The starting design was a 113-residue nanobody modelled against a DUF721 domain-containing protein from an uncultured bacterium. Every structure and binding effect described here was computed, not measured.

Target: MNFNLNLKKFSQNSEIIISSLIFSKLKNFLTLKNKPELFPYISSIKNNNWIVFIKTSKPIVNTELKLFYEEIVELIKEAFATFWIEYKEVKVMFK

Starting nanobody: DVQLVESGGGLVQPGGSLRLSCAASESIFKDNLMAWYRQGPGEQRELVAVILTDGQQVYADSVKGRFTISRDNAKNMVYLLMSNLRPEDTAVYYCNRLAGTPWGQGTQVTVSS

Backbone model:
């Protein structure tokens, strides 16, 4: 996609947009990996200063998602790039 | 197969109102954030409003308080109610899932006295 989505024009709730795009990208990623059953257990995704917290309702799902750590980091970078968000390093924490 | 159809645009006077509609295929709509974008003459397409799957709404500052986005999950429809329209709202309006492709043809909104 070649559109630049400038979230600076959204003074409120821009974090919700970012988190929701990451959620959508993660859903698509898990489908491509033949693991769509993991997605319903992901309860929240929050971004705080380039640390993305992914909370799940089952510890085994955390373990499964950690196997894709680097790929999950890359899809988060794509979401940040979509919104022209500058970042130095993206880290993911599973809860 | 037609994936996105925007409609409801037209010519309206400043201060007027329009209601845009978007029919989306299930694959674009289901479980996705839906959004309205617009592209004015000589401008890049910009995000105007976003609606989450649970109906939570987020707006660009330039339209907050004047535009209302809504969705009907049973019908795979997205709407944009535009009020108190201004000449600077003149654009082709597009709907899509957030950050998605493909694009529909859009619907022209022209605000002119």
């Amino acid at each position: 996609m070649n559109f630049n989505l400038n979230l600076k024009k959204f003074s409120q709730n821009s974090e919700i947009i970012i988190s929701s795009l990451i959620f959508s990208k993660l859903k698509n990623f898990l489908t491509l990996k033949n693991k769509p059953e993991l997605f319903p257990y992901i309860s929240s995704i929050k971004n705080n200063n380039w640390i993305v917290f992914i909370k799940t309702s089952k510890p085994i799902v955390n373990t499964e998602l950690k196997l894709f750590y680097e790929e999950i980091v890359e899809l988060i970078k794509e979401a940040f790039a979509t919104f022209w968000i500058e970042y130095k390093e993206v880290k993911v924490m599973f809860k | 197969d037609v994936q996105l159809v925007e409609s409801g645009g037209g010519l309206v006077q400043p201060g007027g109102s329009l209601r845009l509609s978007c029919a989306a295929s299930e694959s674009i709509f289901k479980d996705n954030l839906m959004a309205w974008y617009r592209q004015g003459p000589g401008e890049q397409r910009e995000l105007v409003a976003v609606i989450l799957t649970d109906g939570q709404q987020v707006y660009a500052d330039s339209v907050k308080g004047r535009f209302t986005i809504s969705r009907d999950n049973a019908k795979n429809m997205v709407y944009l109610l535009m009020s108190n329209l201004r000449p600077e709202d003149t654009a082709v309006y597009y709907c899509n899932r957030l950050a998605g492709t493909p694009w529909g043809q859009g619907t022209q909104v022209t605000v002119s006295s």

Residues are numbered sequentially along each chain, not by an antibody scheme. The nanobody's loops lay against a helical stretch of the target. In CDR1, Asp31 formed a salt bridge with target Lys27, Asn32 hydrogen-bonded to target Ser24, and Leu33 rested on target Ser20. Val58 in CDR2 met target Phe10, Asn13 and Ile17, and Ala99 in CDR3 met target Leu21.

Framework residues Leu47 and Ala60 also covered target Phe10, while Glu46 and Asp61 held target Lys9 by a salt bridge and a backbone hydrogen bond, respectively. Asp61 and Lys64 bonded to target Ser11 and Gln12, and Tyr37, Arg45 and Trp103 lay around target Phe3 and Leu5. This design was the first template, meaning the best design so far, from which each candidate was made and against which it was judged.

The first candidate, Leu52Glu with Ala99Gly, was predicted to destabilize the complex. Leu52 had grazed target Ile16 and Ser20, and Ala99 had leaned on target Leu21. The pair added a charge and removed a methyl group, but no reliable pose emerged to show which mattered.

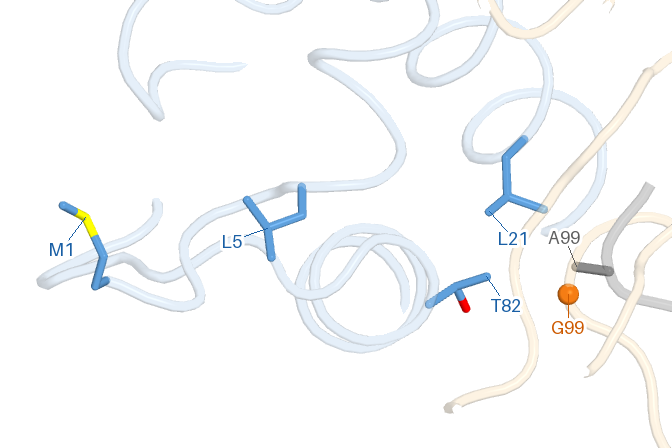
Ala99Gly near target Leu21 and Thr82, with the old side chain in gray, the new residue in orange and target residues in blue. The close-ups each come from a single predicted structure, whose polar contacts are dashed; the text goes by what most predictions agree on, which may be fewer bonds.

With Val58Asn and Gly100Glu, predicted binding was reduced. The candidate could not be placed with confidence. A polar amide may have suited target Phe10 and Ile17 less than valine did, though replacing Gly100, which had no steady contact, could also have strained CDR3.

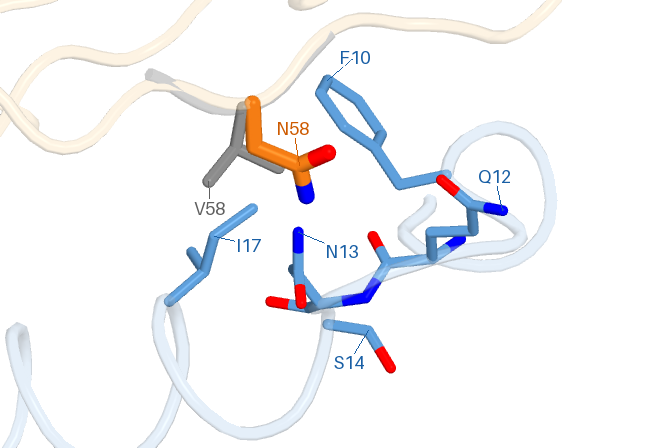
Val58Asn laid onto the template's pose, near target Phe10, Asn13 and Ile17.

Val50Asp with Leu98Val was predicted to be deleterious. Both original residues had lightly touched target Ile17, and Leu98 also reached target Leu5, Leu21 and Phe83. The new pose was uncertain, but a carboxylate and a shorter side chain plausibly matched this nonpolar surface poorly.

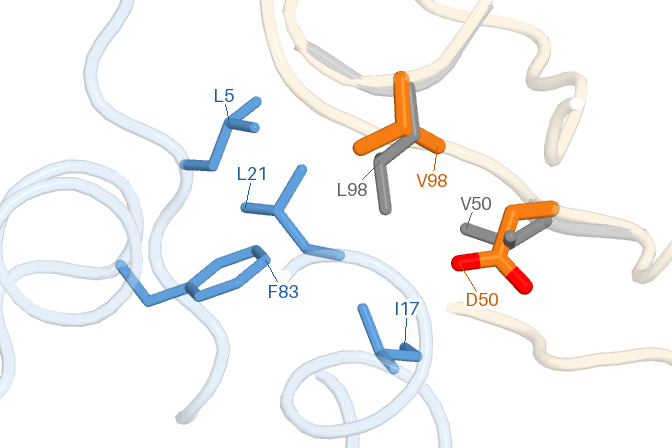
Val50Asp and Leu98Val laid onto the template's pose, near target Ile17, Leu21 and Phe83.

Combining Asp31Glu and Ala99Asn reduced predicted binding. Glutamate kept the charge that had paired with target Lys27, while asparagine brought a polar group to the position facing target Leu21. Without a dependable pose, the fate of either contact was unknown.

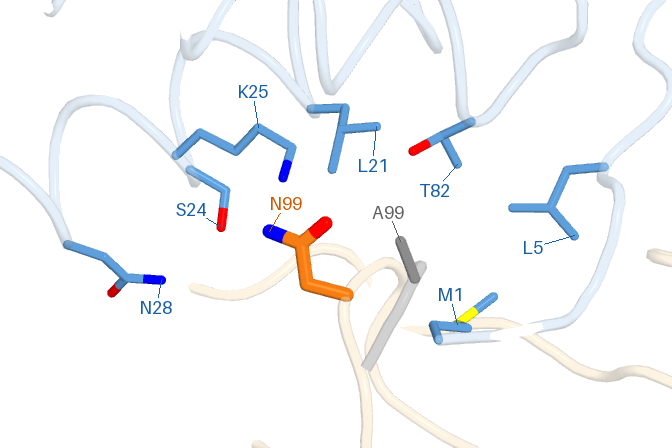
Ala99Asn laid onto the template's pose, near target Leu21, Ser24 and Thr82.

Asn32Thr and Leu33Tyr together were predicted to destabilize the complex. No convincing arrangement was found. The shorter threonine may have missed the hydrogen bond to target Ser24, or tyrosine may have crowded target Ser20.

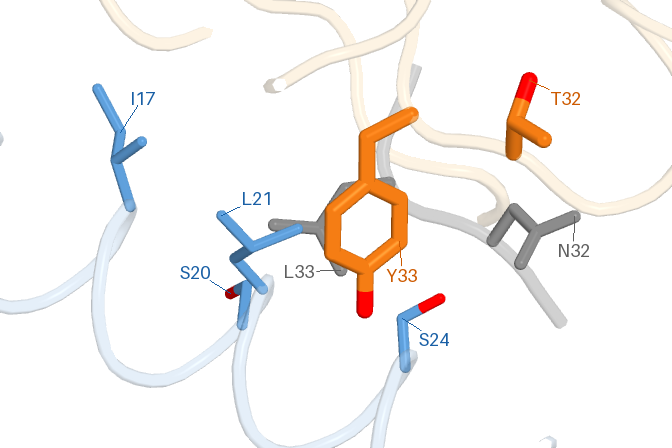
Asn32Thr and Leu33Tyr beside target Ser20, Leu21 and Ser24.

With Asp31Asn and Val58Phe, predicted binding was improved. In place of the salt bridge, Asn31 hydrogen-bonded to and packed against target Lys27, and its backbone bonded to target Ser24. Phe58 covered target Phe10, Ile16 and Ile17, a hydrophobic patch that a ring probably filled better than valine.

Nearby, Asn32 gained a hydrogen bond to target Asn28, and Leu33 gained packing against target Leu21. The two mutations' contributions could not be separated, and both entered the template.

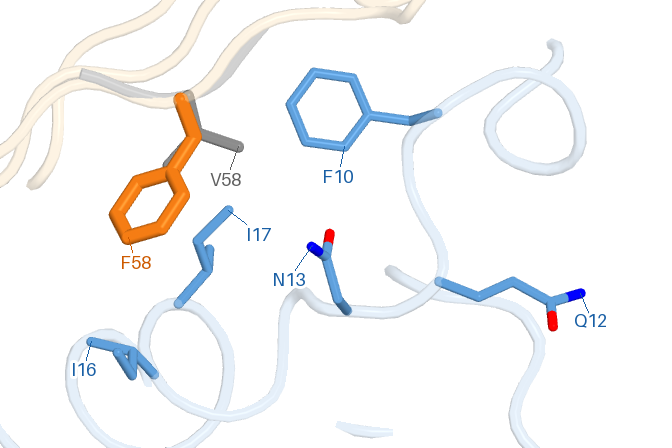
Val58Phe among target Phe10, Asn13, Ile16 and Ile17.

Asn31Met with Thr101His was predicted to be deleterious. Methionine still lay against target Lys27, but both hydrogen bonds from position 31 disappeared, as did the one from Asn32 to target Asn28. His101 only brushed target Phe3, where threonine had made no steady contact, probably too little to compensate.

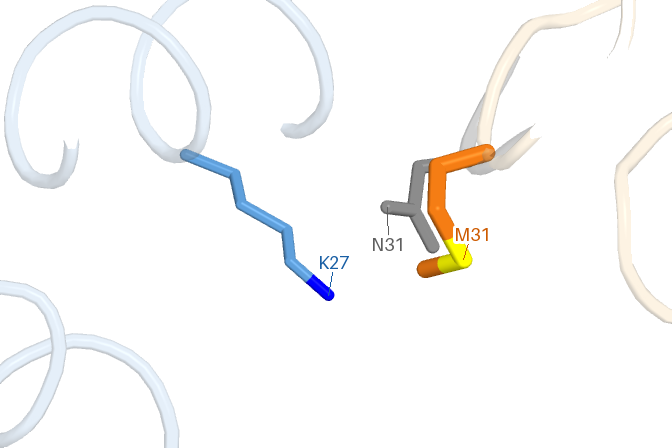
Asn31Met beside target Lys27.

Predicted binding was sharply reduced by Asn32Tyr and Gly100Asp. The pose was unresolved. Asn32 had bonded to both target Ser24 and Asn28, which a bulky tyrosine was unlikely to reproduce, although the acid replacing the noncontacting Gly100 may have shared the blame.

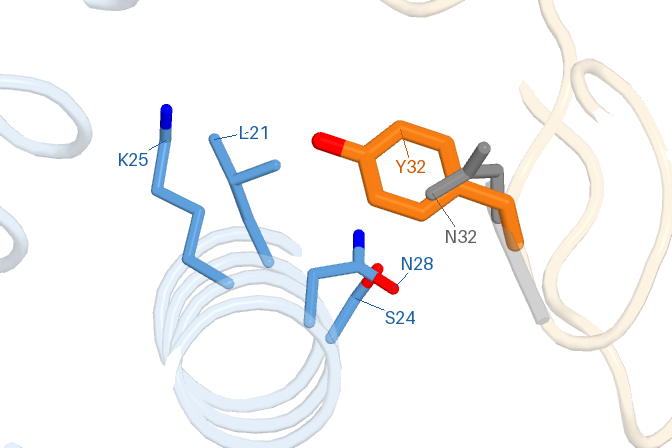
Asn32Tyr laid onto the template's pose, near target Ser24 and Asn28.

The candidate carrying Asn31Tyr and Asn32His was predicted to destabilize the complex strongly. Rings replaced both small amides, presumably disrupting the hydrogen bonds to target Ser24, Lys27 and Asn28, though the model was too uncertain to show this.

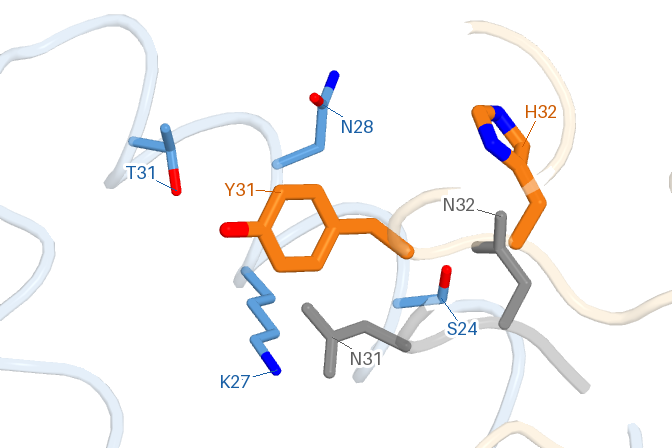
Asn31Tyr and Asn32His near target Ser24, Lys27 and Asn28.

Asn32Ile with Leu33Met was predicted to be highly deleterious. Isoleucine's side chain could not hydrogen-bond to target Ser24 or Asn28, and flexible methionine may have fitted target Ser20 and Leu21 less snugly than leucine. No trustworthy pose was available to check either effect.

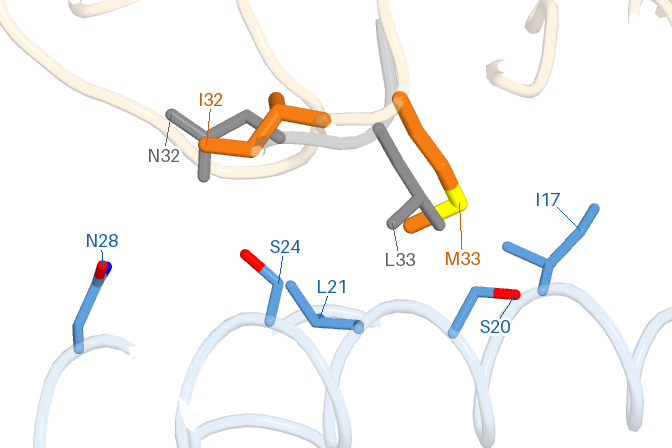
Asn32Ile and Leu33Met near target Ser20, Leu21, Ser24 and Asn28.

Pairing Asn31Pro with Leu33Phe greatly reduced predicted binding. The nanobody found no clear placement. Proline removed the amide facing target Lys27 and restricted the backbone, while phenylalanine may have been too bulky for leucine's place against target Ser20 and Leu21.

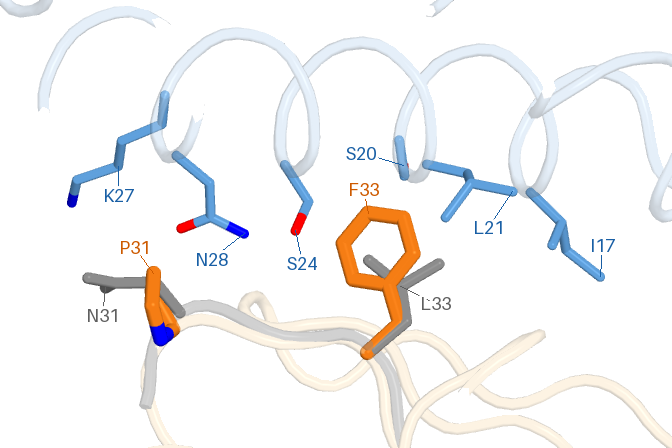
Asn31Pro and Leu33Phe laid onto the template's pose, near target Ser20, Leu21, Ser24 and Lys27.

For Leu33Gln with Leu52Tyr, the prediction was a large destabilization. Both leucines had rested on target Ser20, and Leu33 on target Leu21 too. Added polarity at one position or bulk at the other could have spoiled that fit, but the new contacts could not be established.

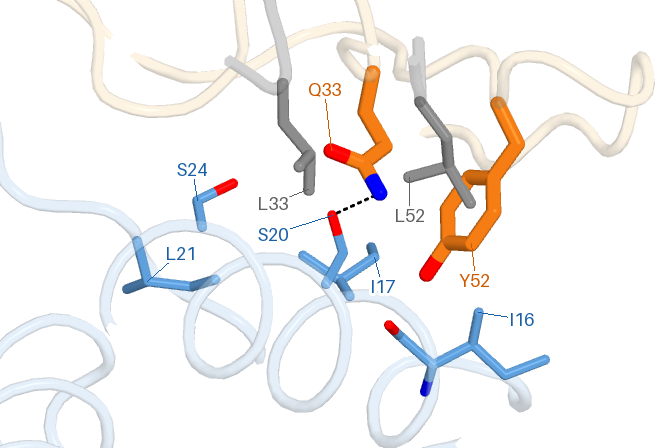
Leu33Gln and Leu52Tyr near target Ile17, Ser20 and Leu21.

Thr53Met with Ala99Gly was predicted to be beneficial. Thr53 had made no steady contact, whereas the longer methionine reached target Ser24. Ala99, which in this template sat against target Thr82, became a glycine that only skimmed it.

Ala99Gly had earlier fared worse alongside Leu52Glu, so the partner mutation or the template apparently mattered. The methionine contact was a plausible but untested source of the gain. Both mutations were carried forward.

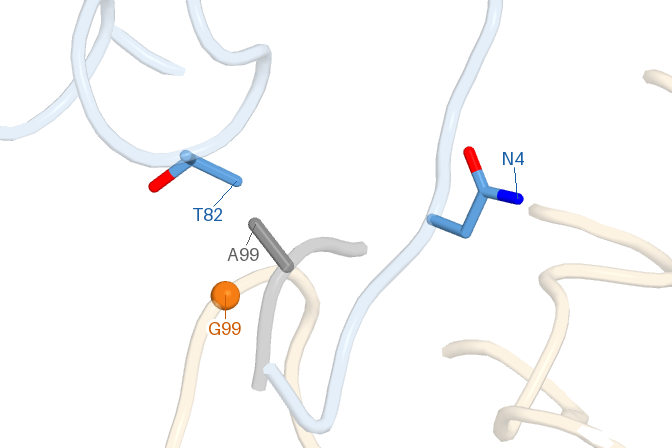
Ala99Gly near target Asn4 and Thr82.

Gln57Pro and Tyr59Ser were predicted to stabilize the complex. Position 57 had no steady contact before or after. Tyr59 had grazed target Lys9 and Phe10, serine grazed only the latter, and Asp61 lost a hydrogen bond to target Ser11. These contacts did not explain the gain, although proline may have stiffened the backbone beside Phe58. This candidate became the template.

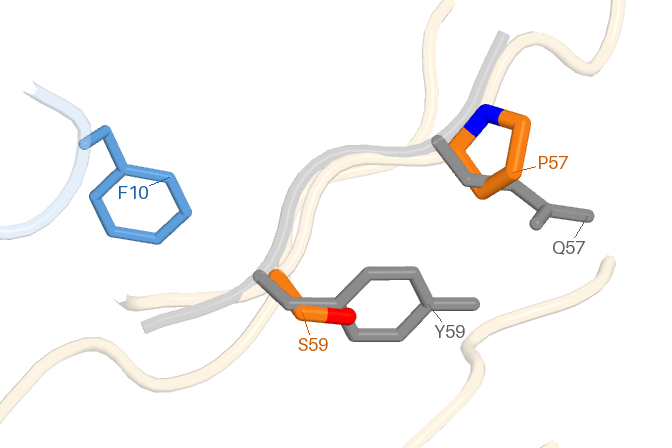
Gln57Pro and Tyr59Ser near target Phe10.

With Lys30Leu and Leu98Tyr, predicted binding was greatly reduced. Position 30 stayed in marginal contact with target Asn28, and Tyr98 kept leucine's packing against target Thr82 and Phe83 while adding target Leu21. The contacts left the loss unexplained, and showed that touching more of the target need not help.

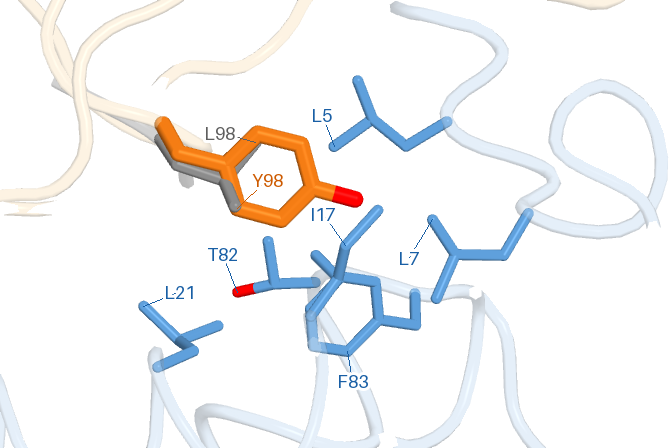
Leu98Tyr among target Leu21, Thr82 and Phe83.

Leu33Gly with Leu52Phe was predicted to be strongly deleterious. Glycine gave up the packing against target Ser20 and Leu21 and merely brushed target Ser24. Phe52 kept its contact with target Ser20 and added target Ile17, and Asp61 regained its bond to target Ser11, but these apparently could not make up for the missing side chain.

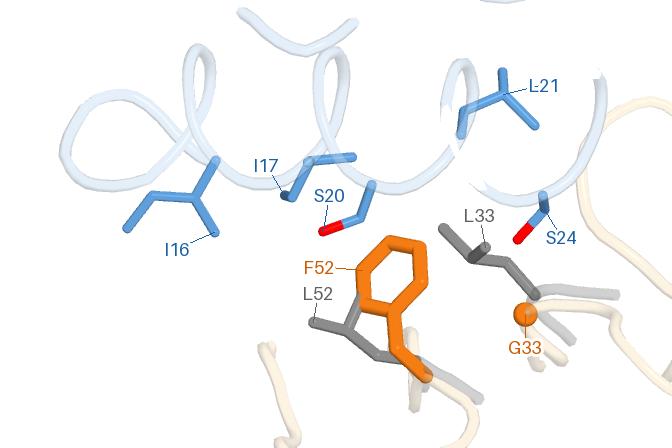
Leu33Gly and Leu52Phe near target Ile17, Ser20, Leu21 and Ser24.

Leu33Val with Leu52Phe was predicted to destabilize the complex severely. Valine lost target Ser20 and scarcely reached target Leu21, while Phe52 lay against both. Asp61 again bonded to target Ser11, but Asn31 lost its hold on target Ser24 and Lys27. Leu33 may have helped seat CDR1, though Phe52, present in both of these candidates, could also have been responsible.

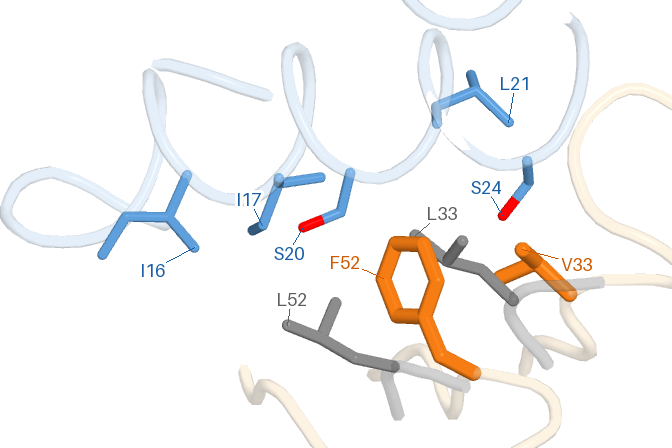
Leu33Val and Leu52Phe near target Ile17, Ser20, Leu21 and Ser24.

The best design overall carried Asp31Asn, Thr53Met, Gln57Pro, Val58Phe, Tyr59Ser and Ala99Gly. Its predicted binding was greatly improved over the start, and its interface was modelled with moderate confidence.

Final nanobody: DVQLVESGGGLVQPGGSLRLSCAASESIFKNNLMAWYRQGPGEQRELVAVILMDGQPFSADSVKGRFTISRDNAKNMVYLLMSNLRPEDTAVYYCNRLGGTPWGQGTQVTVSS

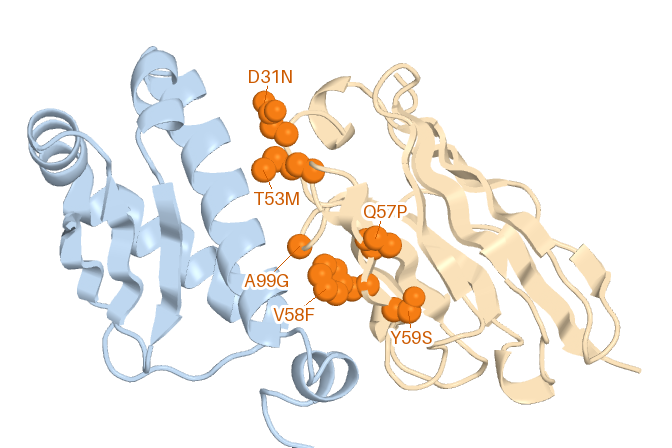
The final complex, with the target in pale blue, the nanobody in pale orange and side chains that differ from the start as orange spheres.

Against this target, the predictions favored a binder with small amides at positions 31 and 32, hydrogen-bonding to target Ser24, Lys27 and Asn28. Beside them, they favored aliphatic side chains: Leu33 and Leu52 over target Ser20 and Leu21, Met53 on target Ser24, and Leu98 on target Thr82 and Phe83. The preferred design also surrounded target Phe10 with Leu47, Val50, Ala60 and an aromatic Phe58 that extended to target Asn13, Ile16 and Ile17, while Glu46 and Asp61 held target Lys9.

The predictions disfavored every candidate that replaced Asn31, Asn32, Leu33, Leu52 or Leu98, or put an acid at binder position 50 or 100. Since all mutations came in pairs, these cautions were best supported for Asn32 and Leu33, where many different replacements accompanied weaker predicted binding.